Target, a TerB family tellurite resistance protein from Bacteroidota: MNIQIPENLKAHFLRLYQMAICDDNFSSLELKMLYRFAEERGITSKNLDEILMNPVDTKNSLPHTLEDKVDYLYDLVLMIWADHQVDDNERSALEKYIKLFGFVEENVPAIADYLLEAVKNGKTKSDILYELQN

Starting nanobody: EVQLVESGGGLVQPGGSLRLSCAASGFTFRVYVMSWVRQAPGKGLEWVATINYNGREKDYVDSVKGRFTISRDNAKKSLYLQMNSLRAEDTAVYYCAKYESLLAENPGLYRGQGTLVTVSS

Predicted structure:
Amino acid sequence: MNIQIPENLKAHFLRLYQMAICDDNFSSLELKMLYRFAEERGITSKNLDEILMNPVDTKNSLPHTLEDKVDYLYDLVLMIWADHQVDDNERSALEKYIKLFGFVEENVPAIADYLLEAVKNGKTKSDILYELQN
Amino acid sequence: EVQLVESGGGLVQPGGSLRLSCAASGFTFRVYVMSWVRQAPGKGLEWVATINYNGREKDYVDSVKGRFTISRDNAKKSLYLQMNSLRAEDTAVYYCAKYESLLAENPGLYRGQGTLVTVSS
């Protein structure tokens, strides 16, 4: 299936990939998770490989809706929990992306801790979207 | 419907103490930074204190540092302001406040109806 892949989704996978390879604890699990996140969206391994080999500018390709912001942050938090621990670099990266995605700066630490806890406790993207819309 | 309901204001002598409460409903309280703001008679709104979602980071306007303590109870969806060593210049209507949205695109400030604190001999 040949799906037109939006620029913001390409940028999302590039941000995840960059985080995975820049972590000293990089593992094959994080790479497998990246490919699974793409597969869940109908993106083939070949399409993802092409995205990673032809990087787009991620600064201007940001999610616009709260739904897309949650969708992308959920993947990020799942990847952070891959080794069952959150380090300072991963926490800082999460806060950076929450801020980049257009959340009120004063709420960024709260949203980071909320997302880390919610995903750890098994909440779905829909649960999180509902709570953050209210 | 989002609601913030302040209580605990009253008349107190200089040097006295009051504890303000704010009951929150209609939104996910635990993800919001919460603030107290105040409005003295005939003046604009002044920011007083802010507390992060888990209560560990707090910030205050210089004029109240050491005298006021902000706190929250996320289980009770409540925000508090302990005001000690009150001065005449603390006389104001005190409001519990939050941003209307978690998203930064021109967020408004939502506040309740306020509670009047009068510090007078």
């Amino acid at each position: 299936m040949n799906i037109q892949i939006p620029e913001n989704l390409k940028a999302h996978f590039l941000r995840l990939y960059q985080m995975a390879i820049c972590d000293d604890n990089f593992s094959s699990l994080e790479l497998k998770m990246l490919y699974r996140f793409a597969e869940e969206r109908g993106i083939t391994s070949k399409n993802l490989d092409e995205i990673l080999m032809n990087p787009v500018d991620t600064k201007n390709s940001l999610p616009h809706t709260l739904e897309d912001k949650v969708d992308y942050l959920y993947d990020l938090v799942l990847m952070i929990w891959a080794d069952h621990q959150v380090d300072d670099n991963e926490r800082s990266a999460l806060e950076k992306y929450i801020k980049l995605f257009g959340f009120v700066e004063e709420n960024v630490p709260a949203i980071a801790d909320y997302l880390l806890e919610a995903v750890k406790n098994g909440k779905t993207k829909s649960d999180i979207l509902y709570e953050l819309q209210n | 419907e989002v609601q913030l309901v302040e209580s605990g204001g009253g008349l107190v002598q200089p040097g006295g103490s009051l504890r303000l409460s704010c009951a929150a409903s209609g939104f996910t309280f635990r993800v919001y930074v919460m603030s107290w703001v105040r409005q003295a008679p005939g003046k604009g709104l002044e920011w007083v204190a802010t507390i992060n979602y888990n209560g560990r980071e707090k910030d205050y306007v210089d004029s109240v540092k050491g005298r006021f303590t902000i706190s929250r109870d996320n289980a009770k969806k409540s925000l508090y302001l302990q005001m000690n060593s009150l001065r005449a210049e603390d006389t104001a209507v005190y409001y519990c406040a939050k941003y209307e949205s978690l998203l930064a695109e021109n967020p408004g400030l939502y506040r309740g109806q306020g509670t009047l604190v009068t510090v007078s001999s």

The site spans a target loop (Gly102, Phe103, Val104), nearby helices carrying Glu106, Asn107, Ile111 and Tyr114, and the chain's end at Asn134. Numbering is sequential along each chain, not by an antibody scheme, and every change is made in the binder. All structures and outcomes are computed rather than measured, by comparing how predicted interfaces score. The baseline is the best design so far, initially the starting nanobody, which has no reliable placement on the target.

## Step 1: Val31 and Leu102

What follows from Val31 to Trp in CDR1 and Leu102 to His in CDR3, where contacts are still unknown? The pair ranks worse and is dropped. Its placement is also uncertain, so contacts offer no explanation.

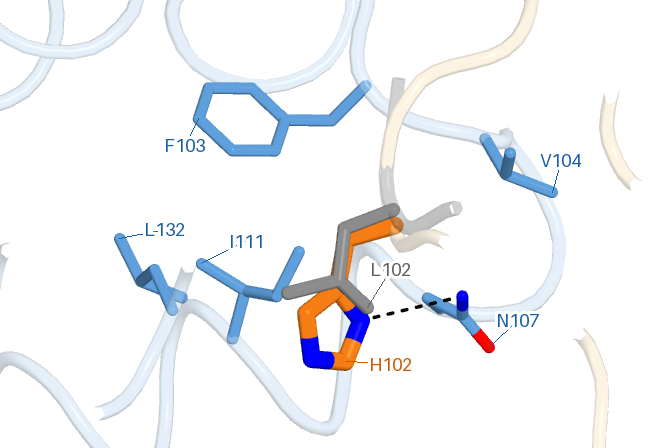
Leu102 to His, with the old side chain gray, the new one orange, and target residues including Phe103 and Ile111 blue. In every panel, a dashed line is a polar contact in that particular model; the text follows the consensus of the predictions, so the two can differ.

## Step 2: Tyr32 and Leu102

How do Tyr32 to Gln in CDR1 and Leu102 to Ser fare, again without known contacts? They come out behind. Neither design docks convincingly, leaving the cause open.

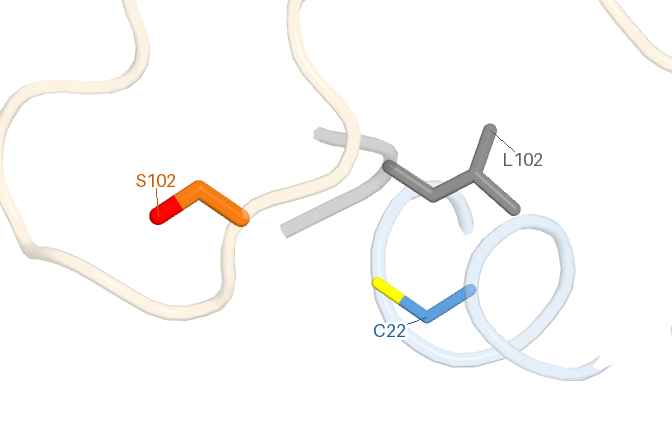
Leu102 to Ser with target Cys22, the old binder overlaid on the new pose.

## Step 3: Val33 and Ala104

What about Val33 to Thr in CDR1 and Ala104 to Arg in CDR3, neither with established partners? The pair ranks better and becomes the baseline.

A defined interface appears. Thr33 lies against target Glu106 and hydrogen-bonds to its backbone, while its own backbone bonds to Asn107. Arg104 hydrogen-bonds to the backbones of target Lys99 and Phe103, pairs backbones with Gly102, and contacts Val104. These polar links plausibly fix the pose, though neither change can be credited alone.

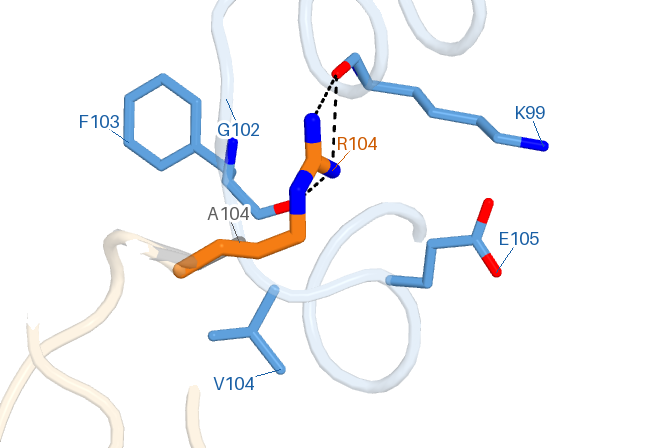
Ala104 to Arg beside target Lys99, Gly102, Phe103 and Val104.

## Step 4: Thr33

What does Thr33 to Pro do where threonine bonds to target Glu106 and Asn107? The calculation strongly disfavors it, and the pose becomes uncertain. Proline has neither a hydroxyl nor a backbone NH, so both bonds are probably lost.

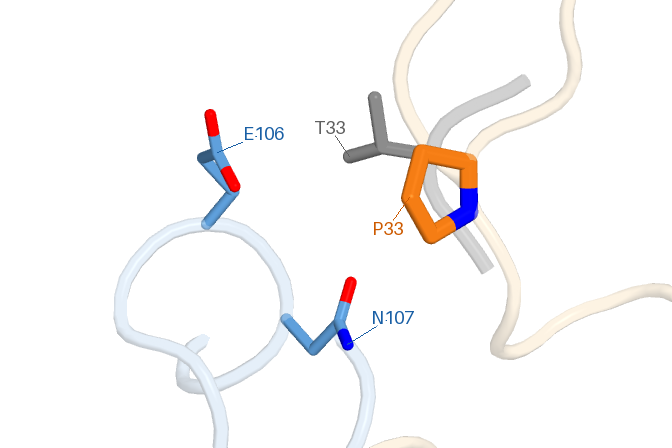
Thr33 to Pro beside target Glu106 and Asn107.

## Step 5: Arg30 and Val31

In CDR1, Arg30 touches target Tyr114 near the like-charged Lys123, and Val31 meets target Ala110 and Tyr114. How do Arg30 to Met and Val31 to His compare? They are inferior by the score, with no dependable placement. Histidine may fit valine's nonpolar patch poorly, but the changes are not separated.

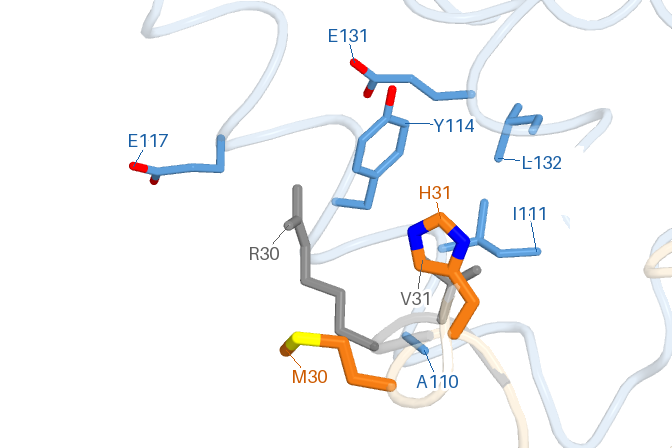
Arg30 to Met and Val31 to His near target Ala110 and Tyr114.

## Step 6: Thr33 and Leu109

Thr33 bonds to target Glu106 and Asn107, while CDR3's Leu109 has no regular partner. What if Thr33 to Pro accompanies Leu109 to Phe? The design ranks far worse and docks uncertainly. Proline alone does likewise, making it the likely cause.

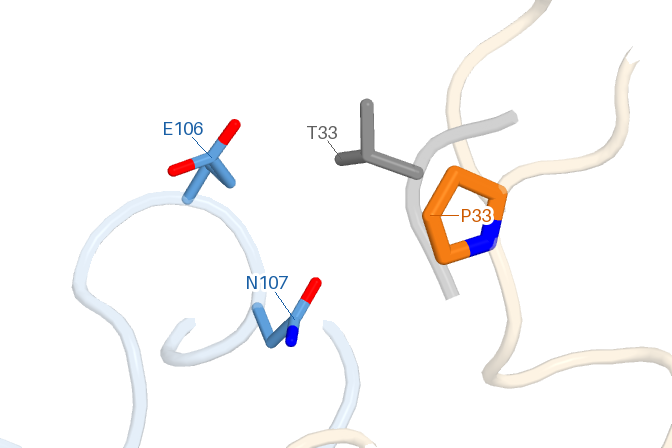
Thr33 to Pro with target Glu106 and Asn107.

## Step 7: Tyr32

Tyr32 only grazes target Asn107 and Asn134, so what does Tyr32 to Arg do? It is predicted to be damaging, and the pose loses definition. Such light contacts hardly explain this; perhaps the ring supports the binder's own loops.

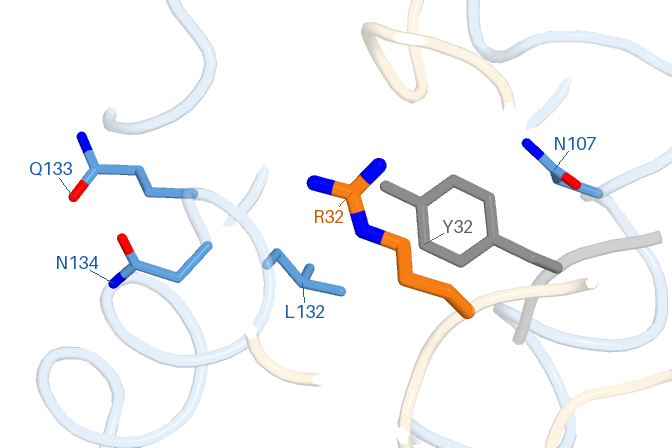
Tyr32 to Arg near target Asn107 and Asn134.

## Step 8: Arg30

With Arg30 against target Tyr114 and near Lys123, how does the charge reversal Arg30 to Glu fare? It comes out behind, without a settled pose. Removing a like-charge pairing is apparently not enough.

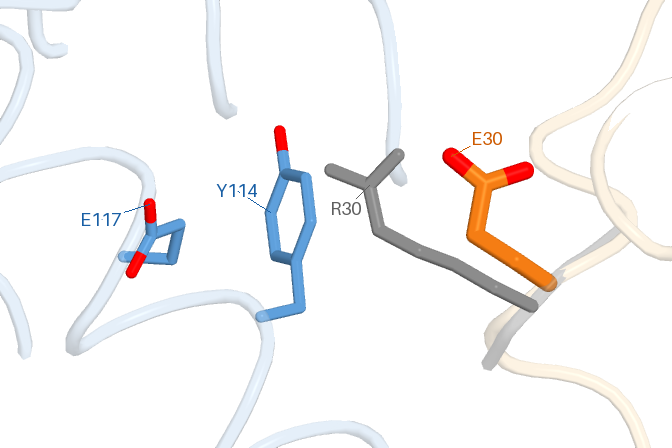
Arg30 to Glu near target Tyr114 and Glu117.

## Step 9: Arg104 and Glu105

Arg104 holds the target loop's backbone, while its CDR3 neighbor Glu105 makes no lasting contact. What comes of Arg104 to Ala with Glu105 to Asp? The pair is disfavored by the calculation and cannot be placed reliably. Losing arginine's hydrogen bonds is a plausible cause, though not isolated here.

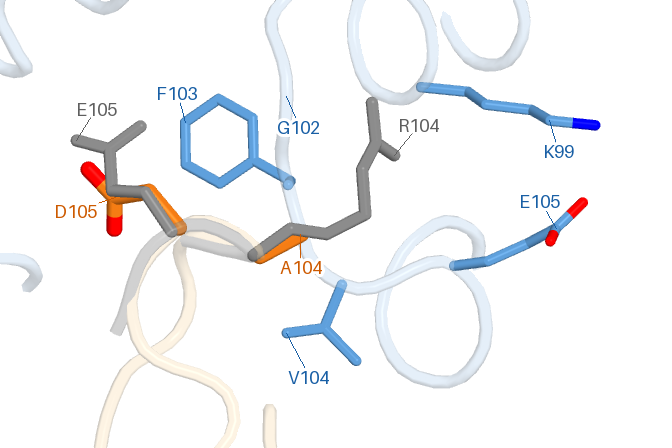
Arg104 to Ala and Glu105 to Asp near target Lys99 and Phe103.

## Step 10: Leu102

Leu102 nestles among target Phe103, Asn107, Ile111 and Leu132, pairing backbones with Val104. How does Leu102 to Tyr rank? Far worse, with no clear docking. This largely hydrophobic pocket probably cannot accommodate a bulky ring with a polar tip.

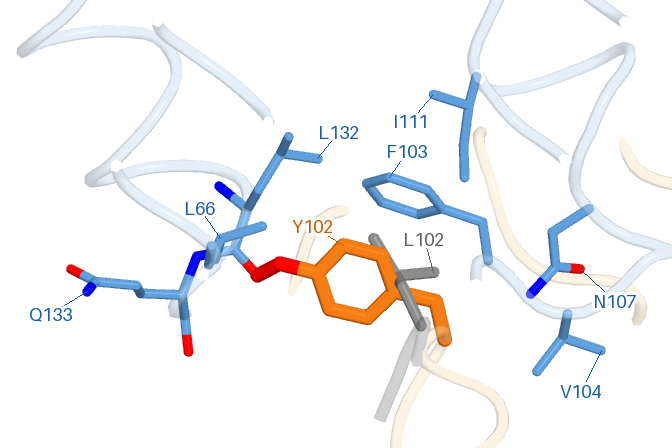
Leu102 to Tyr among target Phe103, Ile111 and Leu132.

## Step 11: Arg104

What does Arg104 to Tyr do where arginine bonds to the backbones of target Lys99 and Phe103? It comes out far behind, its placement doubtful. Tyrosine presumably cannot reproduce arginine's flexible reach and multiple hydrogen-bond donors.

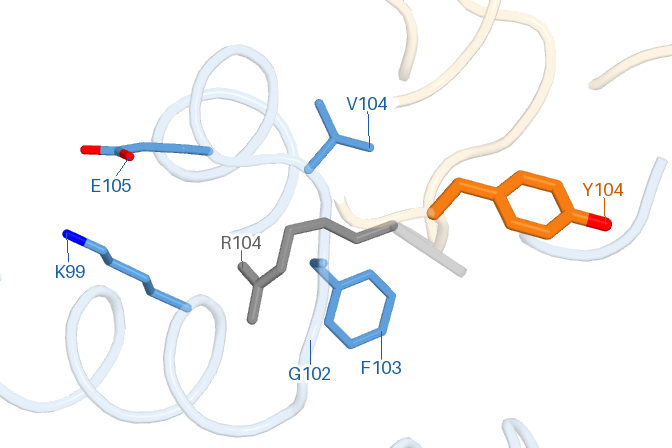
Arg104 to Tyr beside target Lys99, Gly102 and Phe103.

## Step 12: Tyr53

CDR2's Tyr53 covers target Pro109, Ala110 and Asp113, hydrogen-bonding to the last. What is the effect of Tyr53 to Arg? It is far inferior by the score, and the pose is unresolved. Arginine could pair with aspartate, but a flat ring likely suits this helix surface better.

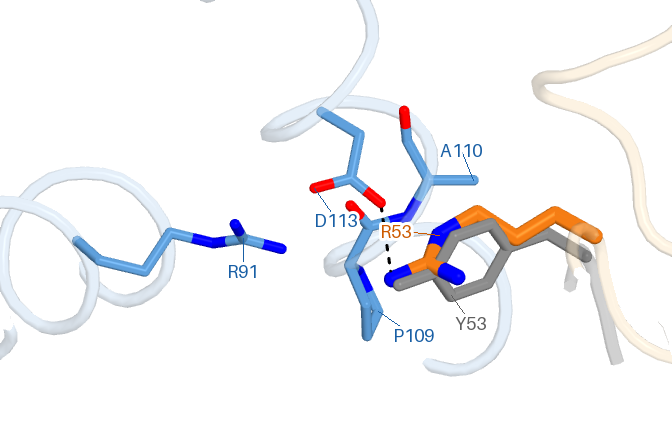
Tyr53 to Arg near target Pro109, Ala110 and Asp113.

## Step 13: Leu103

CDR3's Leu103 rests against target Lys69 and Phe103. What happens with Leu103 to Gly? It is predicted to be severely damaging, leaving no trustworthy pose. Glycine removes the nonpolar side chain and may also loosen the loop.

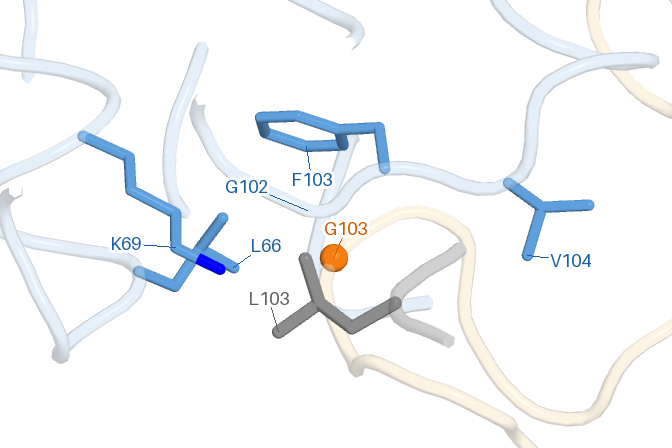
Leu103 to Gly near target Leu66, Lys69 and Phe103.

## Step 14: Leu102

How does Leu102 to Phe suit leucine's pocket of target Phe103, Asn107, Ile111 and Leu132? The calculation heavily disfavors it, and docking is uncertain. Since phenylalanine lacks tyrosine's hydroxyl, ring size or shape is the likely shared problem.

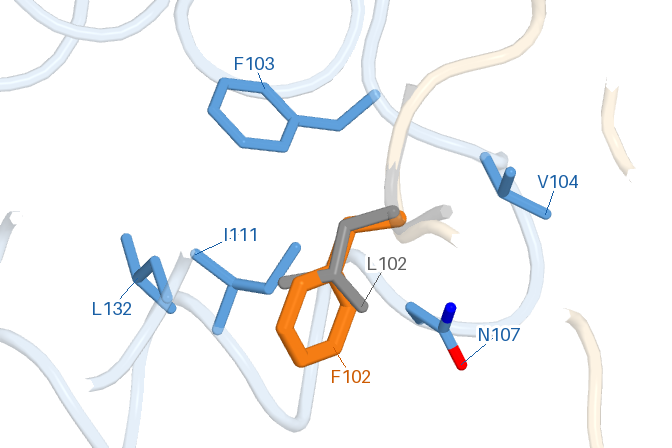
Leu102 to Phe among target Phe103, Ile111 and Leu132.

## Step 15: Tyr99

CDR3's Tyr99 leans on target Val104. Where does Tyr99 to Arg land? It comes out far ahead in the prediction and becomes the baseline.

Arg99 keeps that contact. Elsewhere, binder Gly26 gains a backbone hydrogen bond to target Asn134, and Thr33 loses its bond to target Glu106. A positive charge near that glutamate may help, although no salt bridge appears at this step.

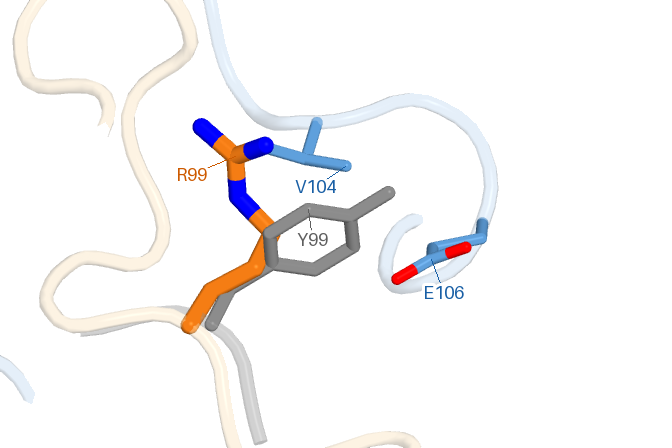
Tyr99 to Arg beside target Val104 and Glu106.

## Step 16: Glu105

Binder Glu105 now brushes target His64. What does Glu105 to Asp do alone? It is predicted to be tolerated, ranking about level, and the baseline stays. Aspartate has no consistent partner, suggesting that this position matters little and that losing Arg104 drove step 9.

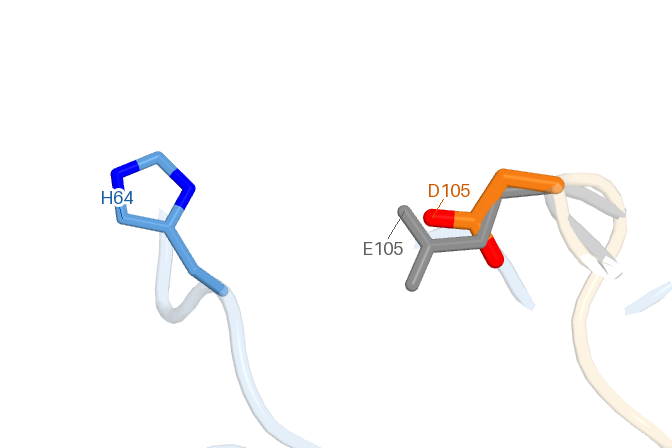
Glu105 to Asp near target His64.

## Step 17: Arg30

Arg30 still lies against target Tyr114. How does Arg30 to Ile fare? It is superior by the score and is carried forward. Ile30 only skims target Ala110 and Tyr114, but binder Val31 gains contact with target Ile111. The benefit may be indirect, with a compact, uncharged neighbor letting valine settle in.

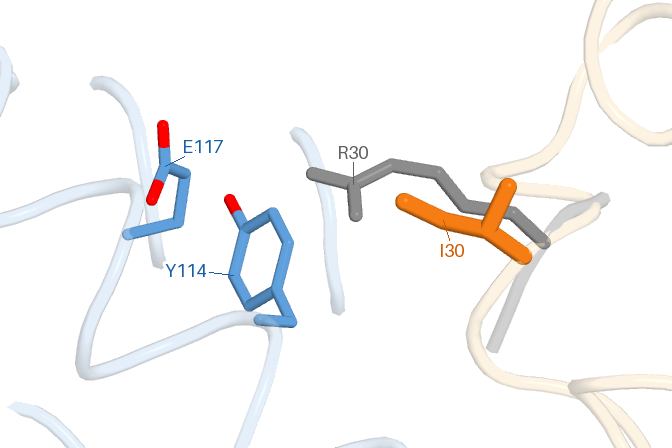
Arg30 to Ile near target Tyr114 and Glu117.

## Step 18: Arg104

Arg104 bonds to the backbones of target Lys99, Gly102 and Phe103. What results from Arg104 to Asp? It ranks worse. The backbone pairing with target Gly102 and contact with Val104 survive, but the other bonds vanish, probably because aspartate cannot donate to carbonyls. Binder Val2 and Gly26 also release target Asn134, while binder Thr28 leaves Tyr114 and pairs backbones with Asn134.

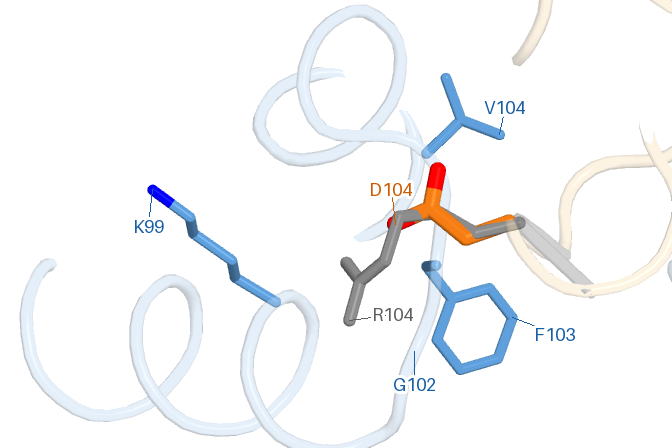
Arg104 to Asp beside target Lys99, Gly102, Phe103 and Val104.

## What this target wants

The best design carries Arg30 to Ile, Val33 to Thr, Tyr99 to Arg and Ala104 to Arg. It ranks far better than the start and has a confidently predicted interface.

Final nanobody: EVQLVESGGGLVQPGGSLRLSCAASGFTFIVYTMSWVRQAPGKGLEWVATINYNGREKDYVDSVKGRFTISRDNAKKSLYLQMNSLRAEDTAVYYCAKRESLLRENPGLYRGQGTLVTVSS

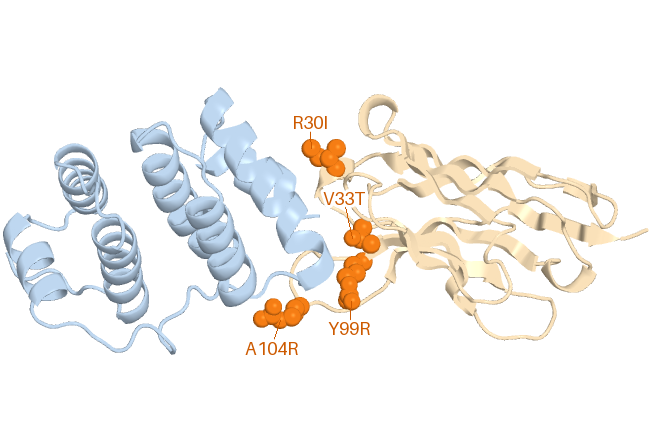
The final complex, target pale blue and binder pale orange, with side chains that differ from the start as orange spheres.

The predictions favor a CDR3 that grips the target loop: aliphatic Leu102 in the pocket, nonpolar Leu103 beside it, and Arg104 donating hydrogen bonds to the target backbone. They also favor positive Arg99, which forms a salt bridge with target Glu106 in the final model.

Along the target helix, they favor binder Thr33 with its free backbone NH, aromatic Tyr53 bonding to target Asp113, and compact, nonpolar Ile30 and Val31. Binder Tyr32 is worth keeping too: in the final model it joins Gly26 and Lys98 in hydrogen-bonding to target Asn134.

In the binder, the predictions argue against aromatic rings at 102, glycine at 103, tyrosine or aspartate at 104, proline at 33, glutamate at 30, and arginine at 32 or 53.